# Nanobody variants against a *Vibrio caribbeanicus* helicase

The target was the superfamily II DNA and RNA helicase from *Vibrio caribbeanicus*.

Target sequence (possibly a single domain): MERNFFGQTTTPSSNILVPSLTGFVFDNHVLRHLADKSRQKQWILFTAECQRPCTEQLEYFQIHCDKIIQIKASQTKNEFEVASQAILSGNASTVVASENLTKYERGSLKRLGRKIGCEVFFISARKNTIH

Starting nanobody (binder), numbered sequentially: QVQLVESGGGLVQAGGSLRLSCAASGSSFIIGEMGWYRQAPGKQREVVATSRAYFPPDYADSVKGRFTISRDNDKNTVDLQMNNLKPEDTADYYCRARAVNYDGDIYDYWGQGTQVTVSS

Computed backbone of the complex, before any changes:
């Protein structure tokens, strides 16, 4: 039985293609960081806009998905505001956000993360996002 | 600026219950954690409960199982349900919010406090 990024069961025989991130959008150093932090008490948060690691990467790096939250897209807050709020809450070791954020926004989030003690990574957005 | 508006304090007999409410208002700020602190006369202010968007809350050991914090992340409100109150819970209760503006500056905001008195 295979599990996706958030511990949900996937079945290859169902022919339901779960849209998953390809492993090639995640550098190994990010995956190793996620593995390390997934064994700690603090949470890891992914924004709704982010691609996810594939099952093979989660298994290979032994990433504990029960420490990882990918939140639903907010009706009231954009990705920058969501990421800022997650960092500022002080209970995440890591926030992963998408490259849809501007260079300025990414810099601001990195600076906030350093102040709080939260590592921030930026990865490819899901390809089906509509402007 | 963020303003915090507290309500719900008062006098209650031991074993009773109270519900405190706090609403954060203001523009151009992102509210991170919100929580409740208390200060009894002659004592240092102590954390009671902390609510964080997206993550489980934290409680002081002295209130675990009796107090429940809840948050509406869209409205930036936080409530503290206090059950089985004891005389040692008597204190001024303060709402606190940590916020960041869009320039990345971090601020702490405090309410003016609400008194809770638990009689024997």
């Amino acid at each position: 039985m295979e599990r996706n990024f958030f511990g949900q069961t996937t079945t290859p025989s169902s022919n339901i293609l779960v849209p998953s991130l390809t492993g090639f959008v995640f550098d190994n150093h990010v995956l190793r960081h996620l593995a390390d932090k997934s064994r700690q008490k603090q949470w890891i948060l992914f924004t709704a806009e982010c691609q996810r690691p594939c099952t093979e990467q989660l298994e290979y790096f032994q990433i504990h998905c029960d420490k990882i939250i990918q939140i639903k897209a907010s009706q009231t807050k954009n990705e920058f505001e969501v990421a800022s709020q997650a960092i500022l809450s002080g209970n995440a070791s890591t926030v992963v956000a998408s490259e849809n954020l501007t260079k300025y926004e990414r810099g601001s989030l990195k600076r906030l993360g350093r102040k709080i003690g939260c590592e921030v990574f930026f990865i490819s957005a899901r390809k089906n996002t509509i402007h | 600026q963020v303003q915090l508006v507290e309500s719900g304090g008062g006098l209650v007999q031991a074993g009773g219950s109270l519900r405190l409410s706090c609403a954060a208002s203001g523009s151009s700020f992102i509210i991170g954690e919100m929580g409740w602190y208390r200060q009894a006369p002659g004592k240092q202010r102590e954390v009671v409960a902390t609510s964080r968007a997206y993550f489980p809350p934290d409680y002081a050991d002295s209130v675990k199982g009796r107090f429940t914090i809840s948050r509406d992340n869209d409205k930036n409100t936080v409530d503290l349900q206090m059950n089985n109150l004891k005389p040692e819970d008597t204190a001024d209760y303060y709402c606190r919010a940590r916020a960041v503006n869009y320039d990345g500056d971090i601020y702490d905001y405090w309410g003016q406090g609400t008194q809770v008195t638990v009689s024997s």

All structures and binding effects were predicted computationally, and none was measured experimentally.

## 1. p.Ala53Asn + p.Ala99Arg

Combining p.Ala53Asn + p.Ala99Arg, in CDR2 and CDR3, gave a large predicted loss against the starting design, the initial baseline. Binder Ala53 had rested against target Gln85, and binder Ala99 had grazed target Leu88. The variant could not be placed reliably, possibly because one or both larger side chains crowded that target helix.

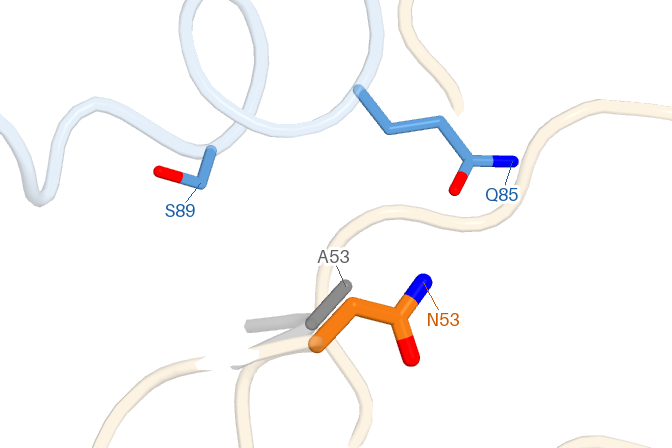
Binder p.Ala53Asn (old side chain gray, new orange) with target Gln85 and Ser89 (blue). Only one of the repeated predictions is pictured each time, with dashes for its possible hydrogen bonds; the text counts only contacts that most of the models share.

## 2. p.Arg52Leu + p.Arg98Tyr

Predicted binding was reduced by p.Arg52Leu + p.Arg98Tyr. In CDR2, leucine still lay against target Ser89 and Asn91, but lacked arginine's hydrogen bond to the Ser89 backbone. In CDR3, tyrosine only brushed target Leu88, where arginine had packed. Either mutation could have been responsible.

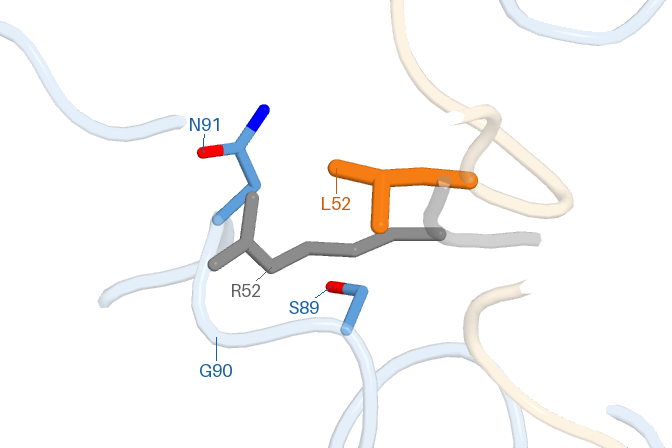
Binder p.Arg52Leu with target Ser89, Gly90 and Asn91.

## 3. p.Tyr54Leu

The CDR2 mutation p.Tyr54Leu was predicted to be tolerated, roughly matching the baseline without replacing it. Tyrosine had contacted target Leu45, Ile71, Val82, Gln85 and Ala86 and hydrogen-bonded to Gln85; leucine reached only Ile71 and Ala86. Binder Phe55 and Pro56 lost contact with target Ala92 and Trp43, respectively, while the binder Gly104 backbone gained a hydrogen bond to target Ser108. A smaller hydrophobic residue apparently sufficed in this largely nonpolar patch.

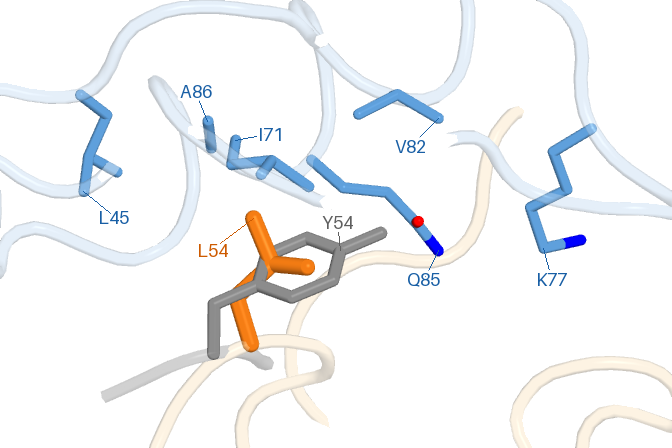
Binder p.Tyr54Leu with target Leu45, Ile71, Val82, Gln85 and Ala86.

## 4. p.Gly32Leu

With p.Gly32Leu in CDR1, the modelled interface deteriorated sharply. Glycine had made only marginal contact with target Gln85 and Leu88, and the variant yielded no dependable binding geometry. The space beside the helix was probably too narrow for leucine, although the loop might also have needed glycine's backbone freedom.

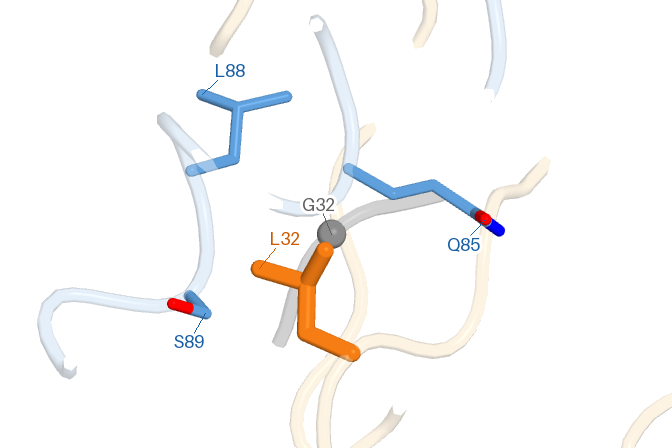
Binder p.Gly32Leu with target Gln85, Leu88 and Ser89.

## 5. p.Tyr54Ser

The p.Tyr54Ser variant was predicted to bind much more weakly than the baseline, and its position on the target was uncertain. Short, polar serine presumably could not cover the hydrophobic surface around target Ile71 and Ala86, which both tyrosine and leucine had reached.

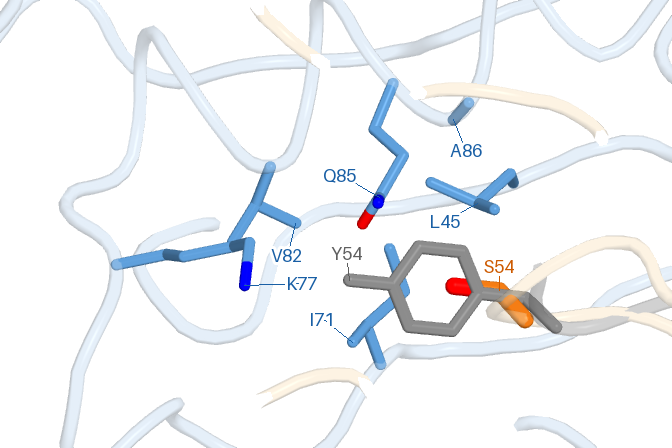
Binder p.Tyr54Ser with target Leu45, Ile71, Val82, Gln85 and Ala86.

## 6. p.Gly32Lys + p.Arg98Ile

The pair p.Gly32Lys + p.Arg98Ile was predicted to be severely damaging, and no reliable complex emerged. Lysine introduced length and charge near target Gln85 and Leu88, while isoleucine replaced an arginine that had leaned on Leu88. The result fitted crowding at binder position 32, but the two effects were not separable.

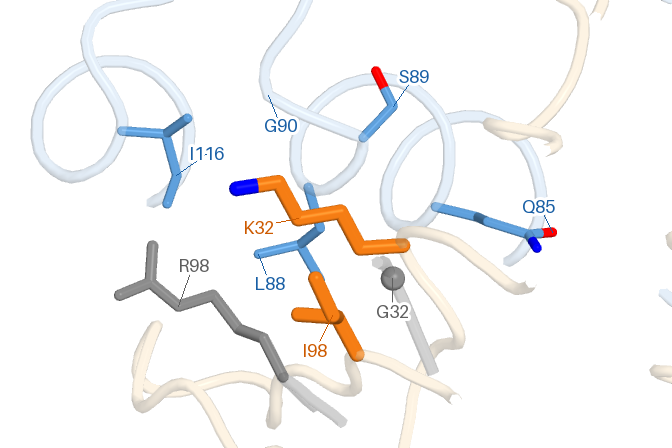
Binder p.Gly32Lys + p.Arg98Ile with target Gln85, Leu88, Ser89 and Ile116.

## 7. p.Tyr54Arg

A large predicted loss followed p.Tyr54Arg, leaving the bound arrangement unresolved. Arginine brought a positive charge to the site where tyrosine had met target Leu45, Ile71 and Val82. Together with the leucine and serine variants, this suggested that the site required hydrophobic bulk, with size alone being insufficient.

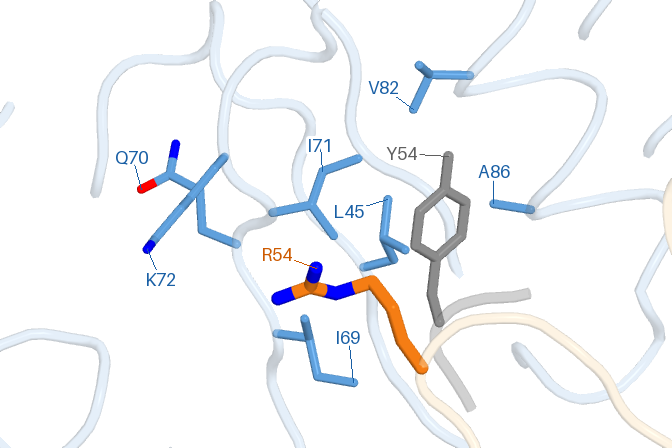
Binder p.Tyr54Arg, overlaid on the baseline pose, with target Leu45, Ile71, Val82 and Ala86.

## 8. p.Gly32Phe + p.Pro56Gly

Predicted binding was greatly reduced by p.Gly32Phe + p.Pro56Gly, and the nanobody had no well-defined placement. Phenylalanine may have been too bulky beside target Gln85 and Leu88. Removing the proline ring, which had rested on target Trp43, may also have loosened CDR2.

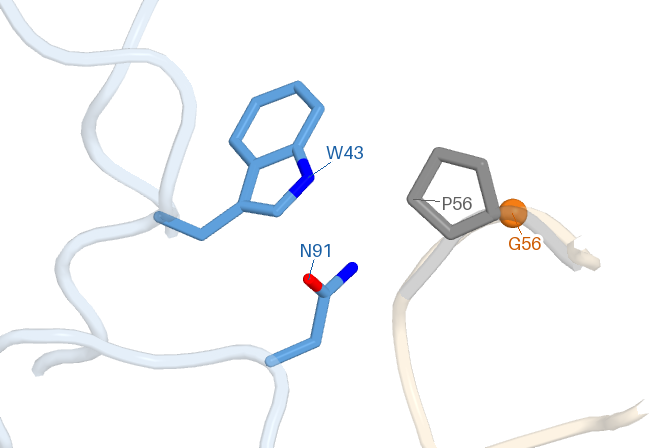
Binder p.Pro56Gly, overlaid on the baseline pose, with target Trp43 and Asn91.

## 9. p.Ile30Tyr

The CDR1 variant p.Ile30Tyr was predicted to bind more weakly. Isoleucine had nestled against target Phe80, Glu81, Ser84 and Gln85; tyrosine instead met Gln85 and Leu88 as the nanobody shifted. Target Gln85 lost its hydrogen bond to the binder Ile31 backbone and its contact with binder Ala53. Binder Arg52 exchanged its hydrogen bond to the target Ser89 backbone for one to target Asn91. The aromatic ring probably fitted poorly where isoleucine had sat.

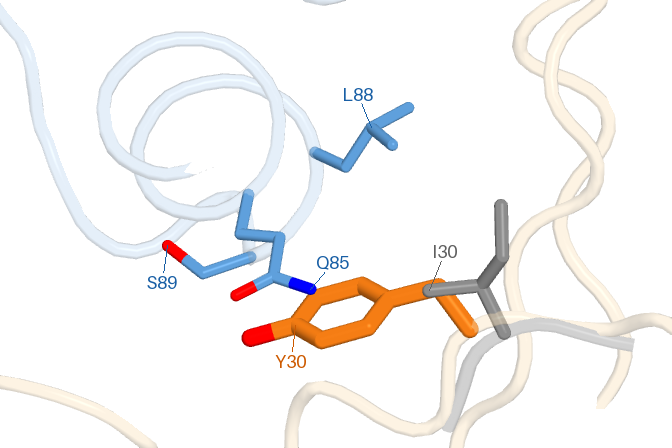
Binder p.Ile30Tyr, with the earlier binder overlaid on the new pose, beside target Gln85, Leu88 and Ser89.

## 10. p.Tyr102Phe + p.Ile106Val

The modelled interface deteriorated with p.Tyr102Phe + p.Ile106Val, both in CDR3. Lacking the hydroxyl, binder Phe102 retained contact with target Phe80 but neither touched nor hydrogen-bonded to target Glu81. The shorter valine reached target Leu88 but no longer Leu112, Lys115 or Ile116. Polar and hydrophobic losses could both have contributed.

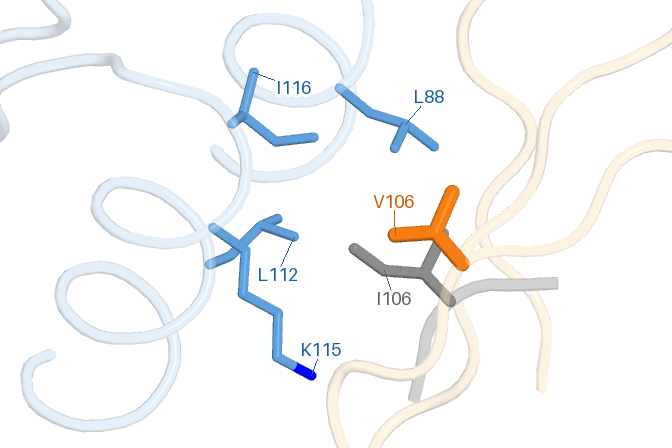
Binder p.Ile106Val with target Leu88, Leu112, Lys115 and Ile116.

## 11. p.Gly32Asn + p.Arg52Lys

Introducing p.Gly32Asn + p.Arg52Lys produced a predicted loss. Lysine preserved arginine's interactions with target Ser89 and Asn91, including the hydrogen bond to the Ser89 backbone. Asparagine engaged target Gln85, Leu88 and Ser89 more fully than glycine had. The contacts therefore did not explain the outcome.

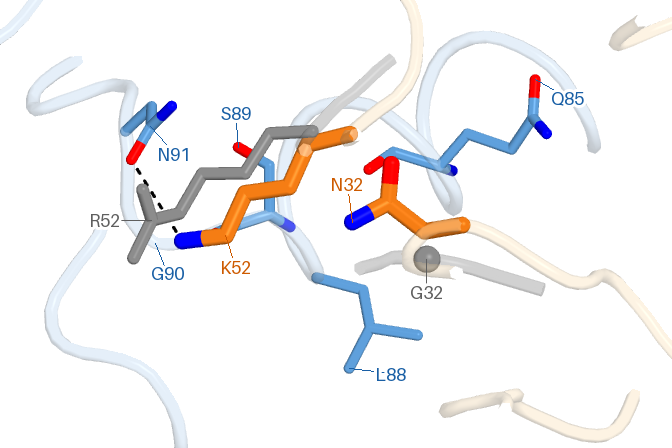
Binder p.Gly32Asn + p.Arg52Lys with target Gln85, Leu88, Ser89 and Asn91.

## 12. p.Arg98Trp

On its own, p.Arg98Trp was predicted to be highly damaging. Arginine had lain against target Leu88, whereas tryptophan gave no trustworthy model of the complex. A rigid indole may not have fitted where a slender, flexible side chain had, despite the hydrophobic neighbor.

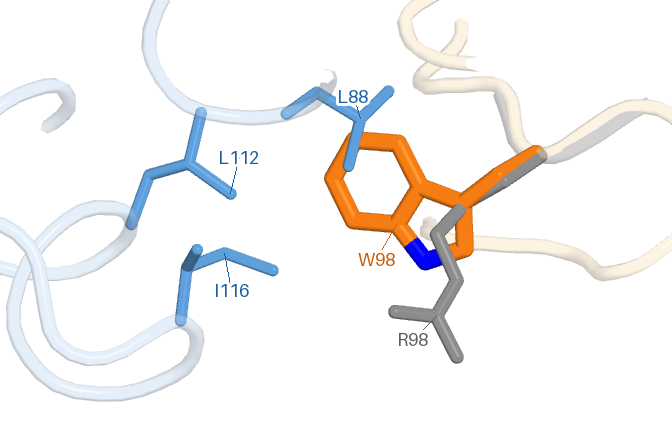
Binder p.Arg98Trp, overlaid on the baseline pose, with target Leu88, Leu112 and Ile116.

## 13. p.Ala53Gln + p.Ala99Leu

The p.Ala53Gln + p.Ala99Leu variant was predicted to bind more weakly. Glutamine merely skimmed target Gln85, where alanine had packed, and leucine's contact with target Leu88 remained marginal. Binder Tyr54 lost contact with target Ala86, and the backbone of framework Asn73 lost its hydrogen bond to target Lys77. The added bulk apparently disturbed other interactions.

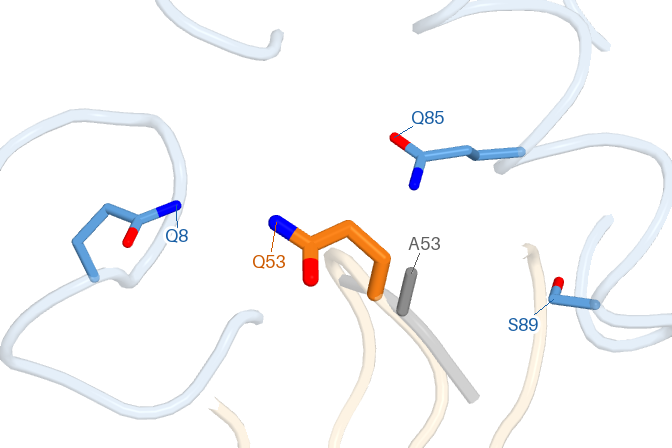
Binder p.Ala53Gln with target Gln8, Gln85 and Ser89.

## 14. p.Arg52Pro + p.Asp105Asn

Predicted binding was improved by p.Arg52Pro + p.Asp105Asn, and this variant became the baseline. Proline kept contact with target Asn91 but gave up arginine's packing and hydrogen bond with target Ser89. In CDR3, asparagine lightly touched target Lys115, whereas aspartate had lacked a consistent partner. These contacts did not account for the gain. Proline may have stiffened CDR2 favorably, but neither mutation was tested alone.

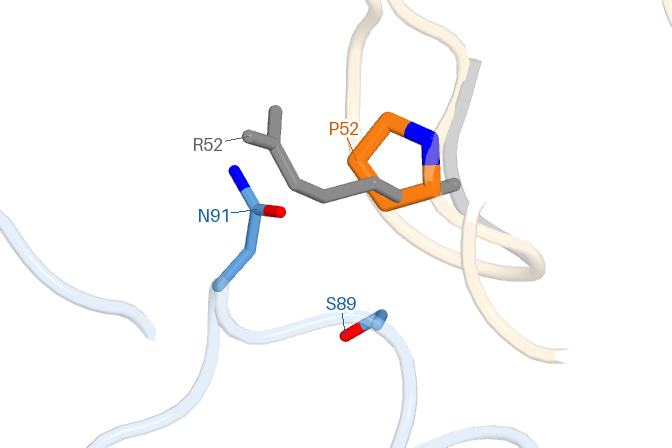
Binder p.Arg52Pro, with the earlier binder overlaid on the new pose, beside target Ser89 and Asn91.

## 15. p.Phe29Leu + p.Tyr102Arg

Adding p.Phe29Leu + p.Tyr102Arg, in CDR1 and CDR3, left predicted binding essentially unchanged, and the pair was not retained. Neither position engaged the target consistently before or after mutation, which probably explained the tolerance; the original contacts of binder Tyr102 were not steady in this baseline. Binder Ile30 lost contact with target Glu81 at no evident cost.

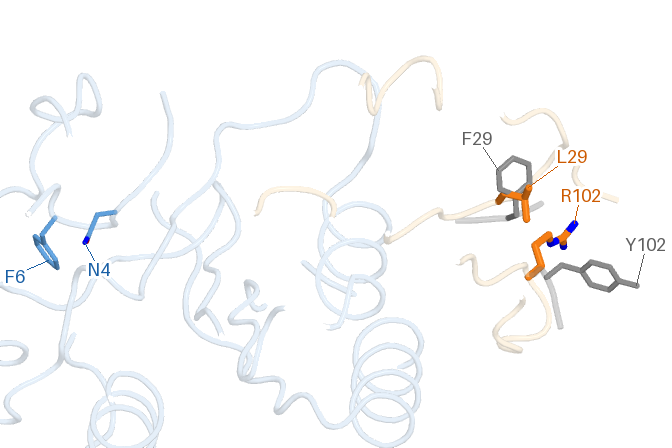
Binder p.Phe29Leu + p.Tyr102Arg with target Asn4 and Phe6.

## 16. p.Phe55Asp

The CDR2 mutation p.Phe55Asp caused a large predicted loss, with no credible bound orientation. Phenylalanine had occupied a mostly hydrophobic site formed by target Trp43, Leu45, Ile69, Ala86, Ser89, Asn91 and Ala92. Aspartate probably left it unfilled while introducing a charge that was costly to bury.

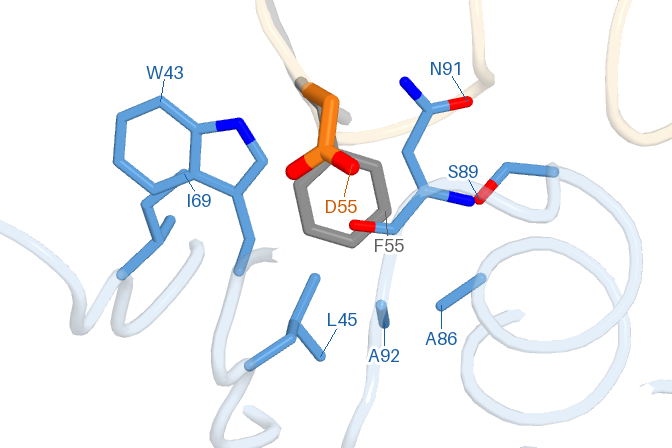
Binder p.Phe55Asp, overlaid on the baseline pose, with target Trp43, Leu45, Ile69, Ala86 and Ala92.

## 17. p.Gly104Ala

In CDR3, p.Gly104Ala was predicted to be advantageous and was carried forward. Alanine preserved glycine's backbone hydrogen bond to target Lys115 and added packing against target Arg111 and Leu112. Binder Val100 regained contact with target Leu112, and the binder Tyr102 backbone formed a hydrogen bond to target Ser108. The methyl group probably filled a small gap and helped seat the loop against this helix.

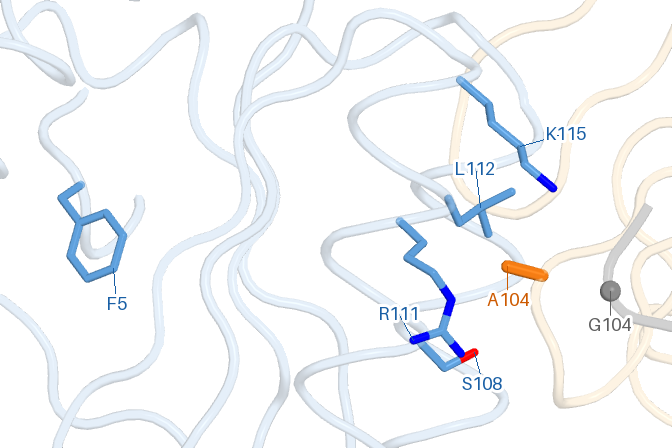
Binder p.Gly104Ala with target Ser108, Arg111, Leu112 and Lys115.

## Final design and target preferences

The best design carried p.Arg52Pro + p.Gly104Ala + p.Asp105Asn. It showed a large predicted gain over the starting nanobody, and its interface was modelled with confidence.

Final sequence: QVQLVESGGGLVQAGGSLRLSCAASGSSFIIGEMGWYRQAPGKQREVVATSPAYFPPDYADSVKGRFTISRDNDKNTVDLQMNNLKPEDTADYYCRARAVNYDANIYDYWGQGTQVTVSS

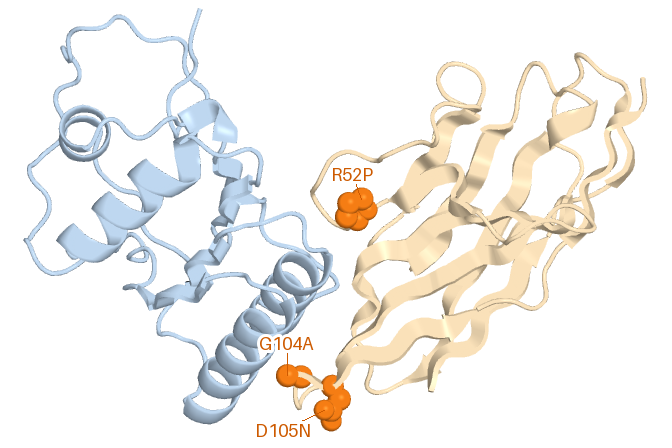
The final complex, with the target pale blue, the binder pale orange and the mutated side chains as orange spheres.

The predictions favored hydrophobic CDR2 anchors on the patch around target Trp43, Leu45, Ile69, Ile71 and Ala86: phenylalanine at binder position 55, and tyrosine or leucine at 54. Along the helix bearing target Gln85, they favored binder Ile30 and the small Gly32 and Ala53, with the Ile31 backbone and framework Asn73 hydrogen-bonding to that glutamine. Binder Pro52 and Asn105 were supported only as a pair.

In CDR3, the preferred arrangement placed the slender binder Arg98 and aliphatic Val100 and Ile106 around target Leu88, with the compact binder Ala104 against target Arg111 and Leu112. In the final model, binder Tyr102 again hydrogen-bonded to target Glu81, and both its backbone and binder Asp103 bonded to target Tyr104.

The predictions argued against charged or small polar replacements for the CDR2 anchors, bulky aromatics at binder positions 30 and 98, and added bulk at 32. Paired mutations also cautioned, less conclusively, against enlarging binder Ala53 or Ala99, removing Pro56 or shortening Ile106.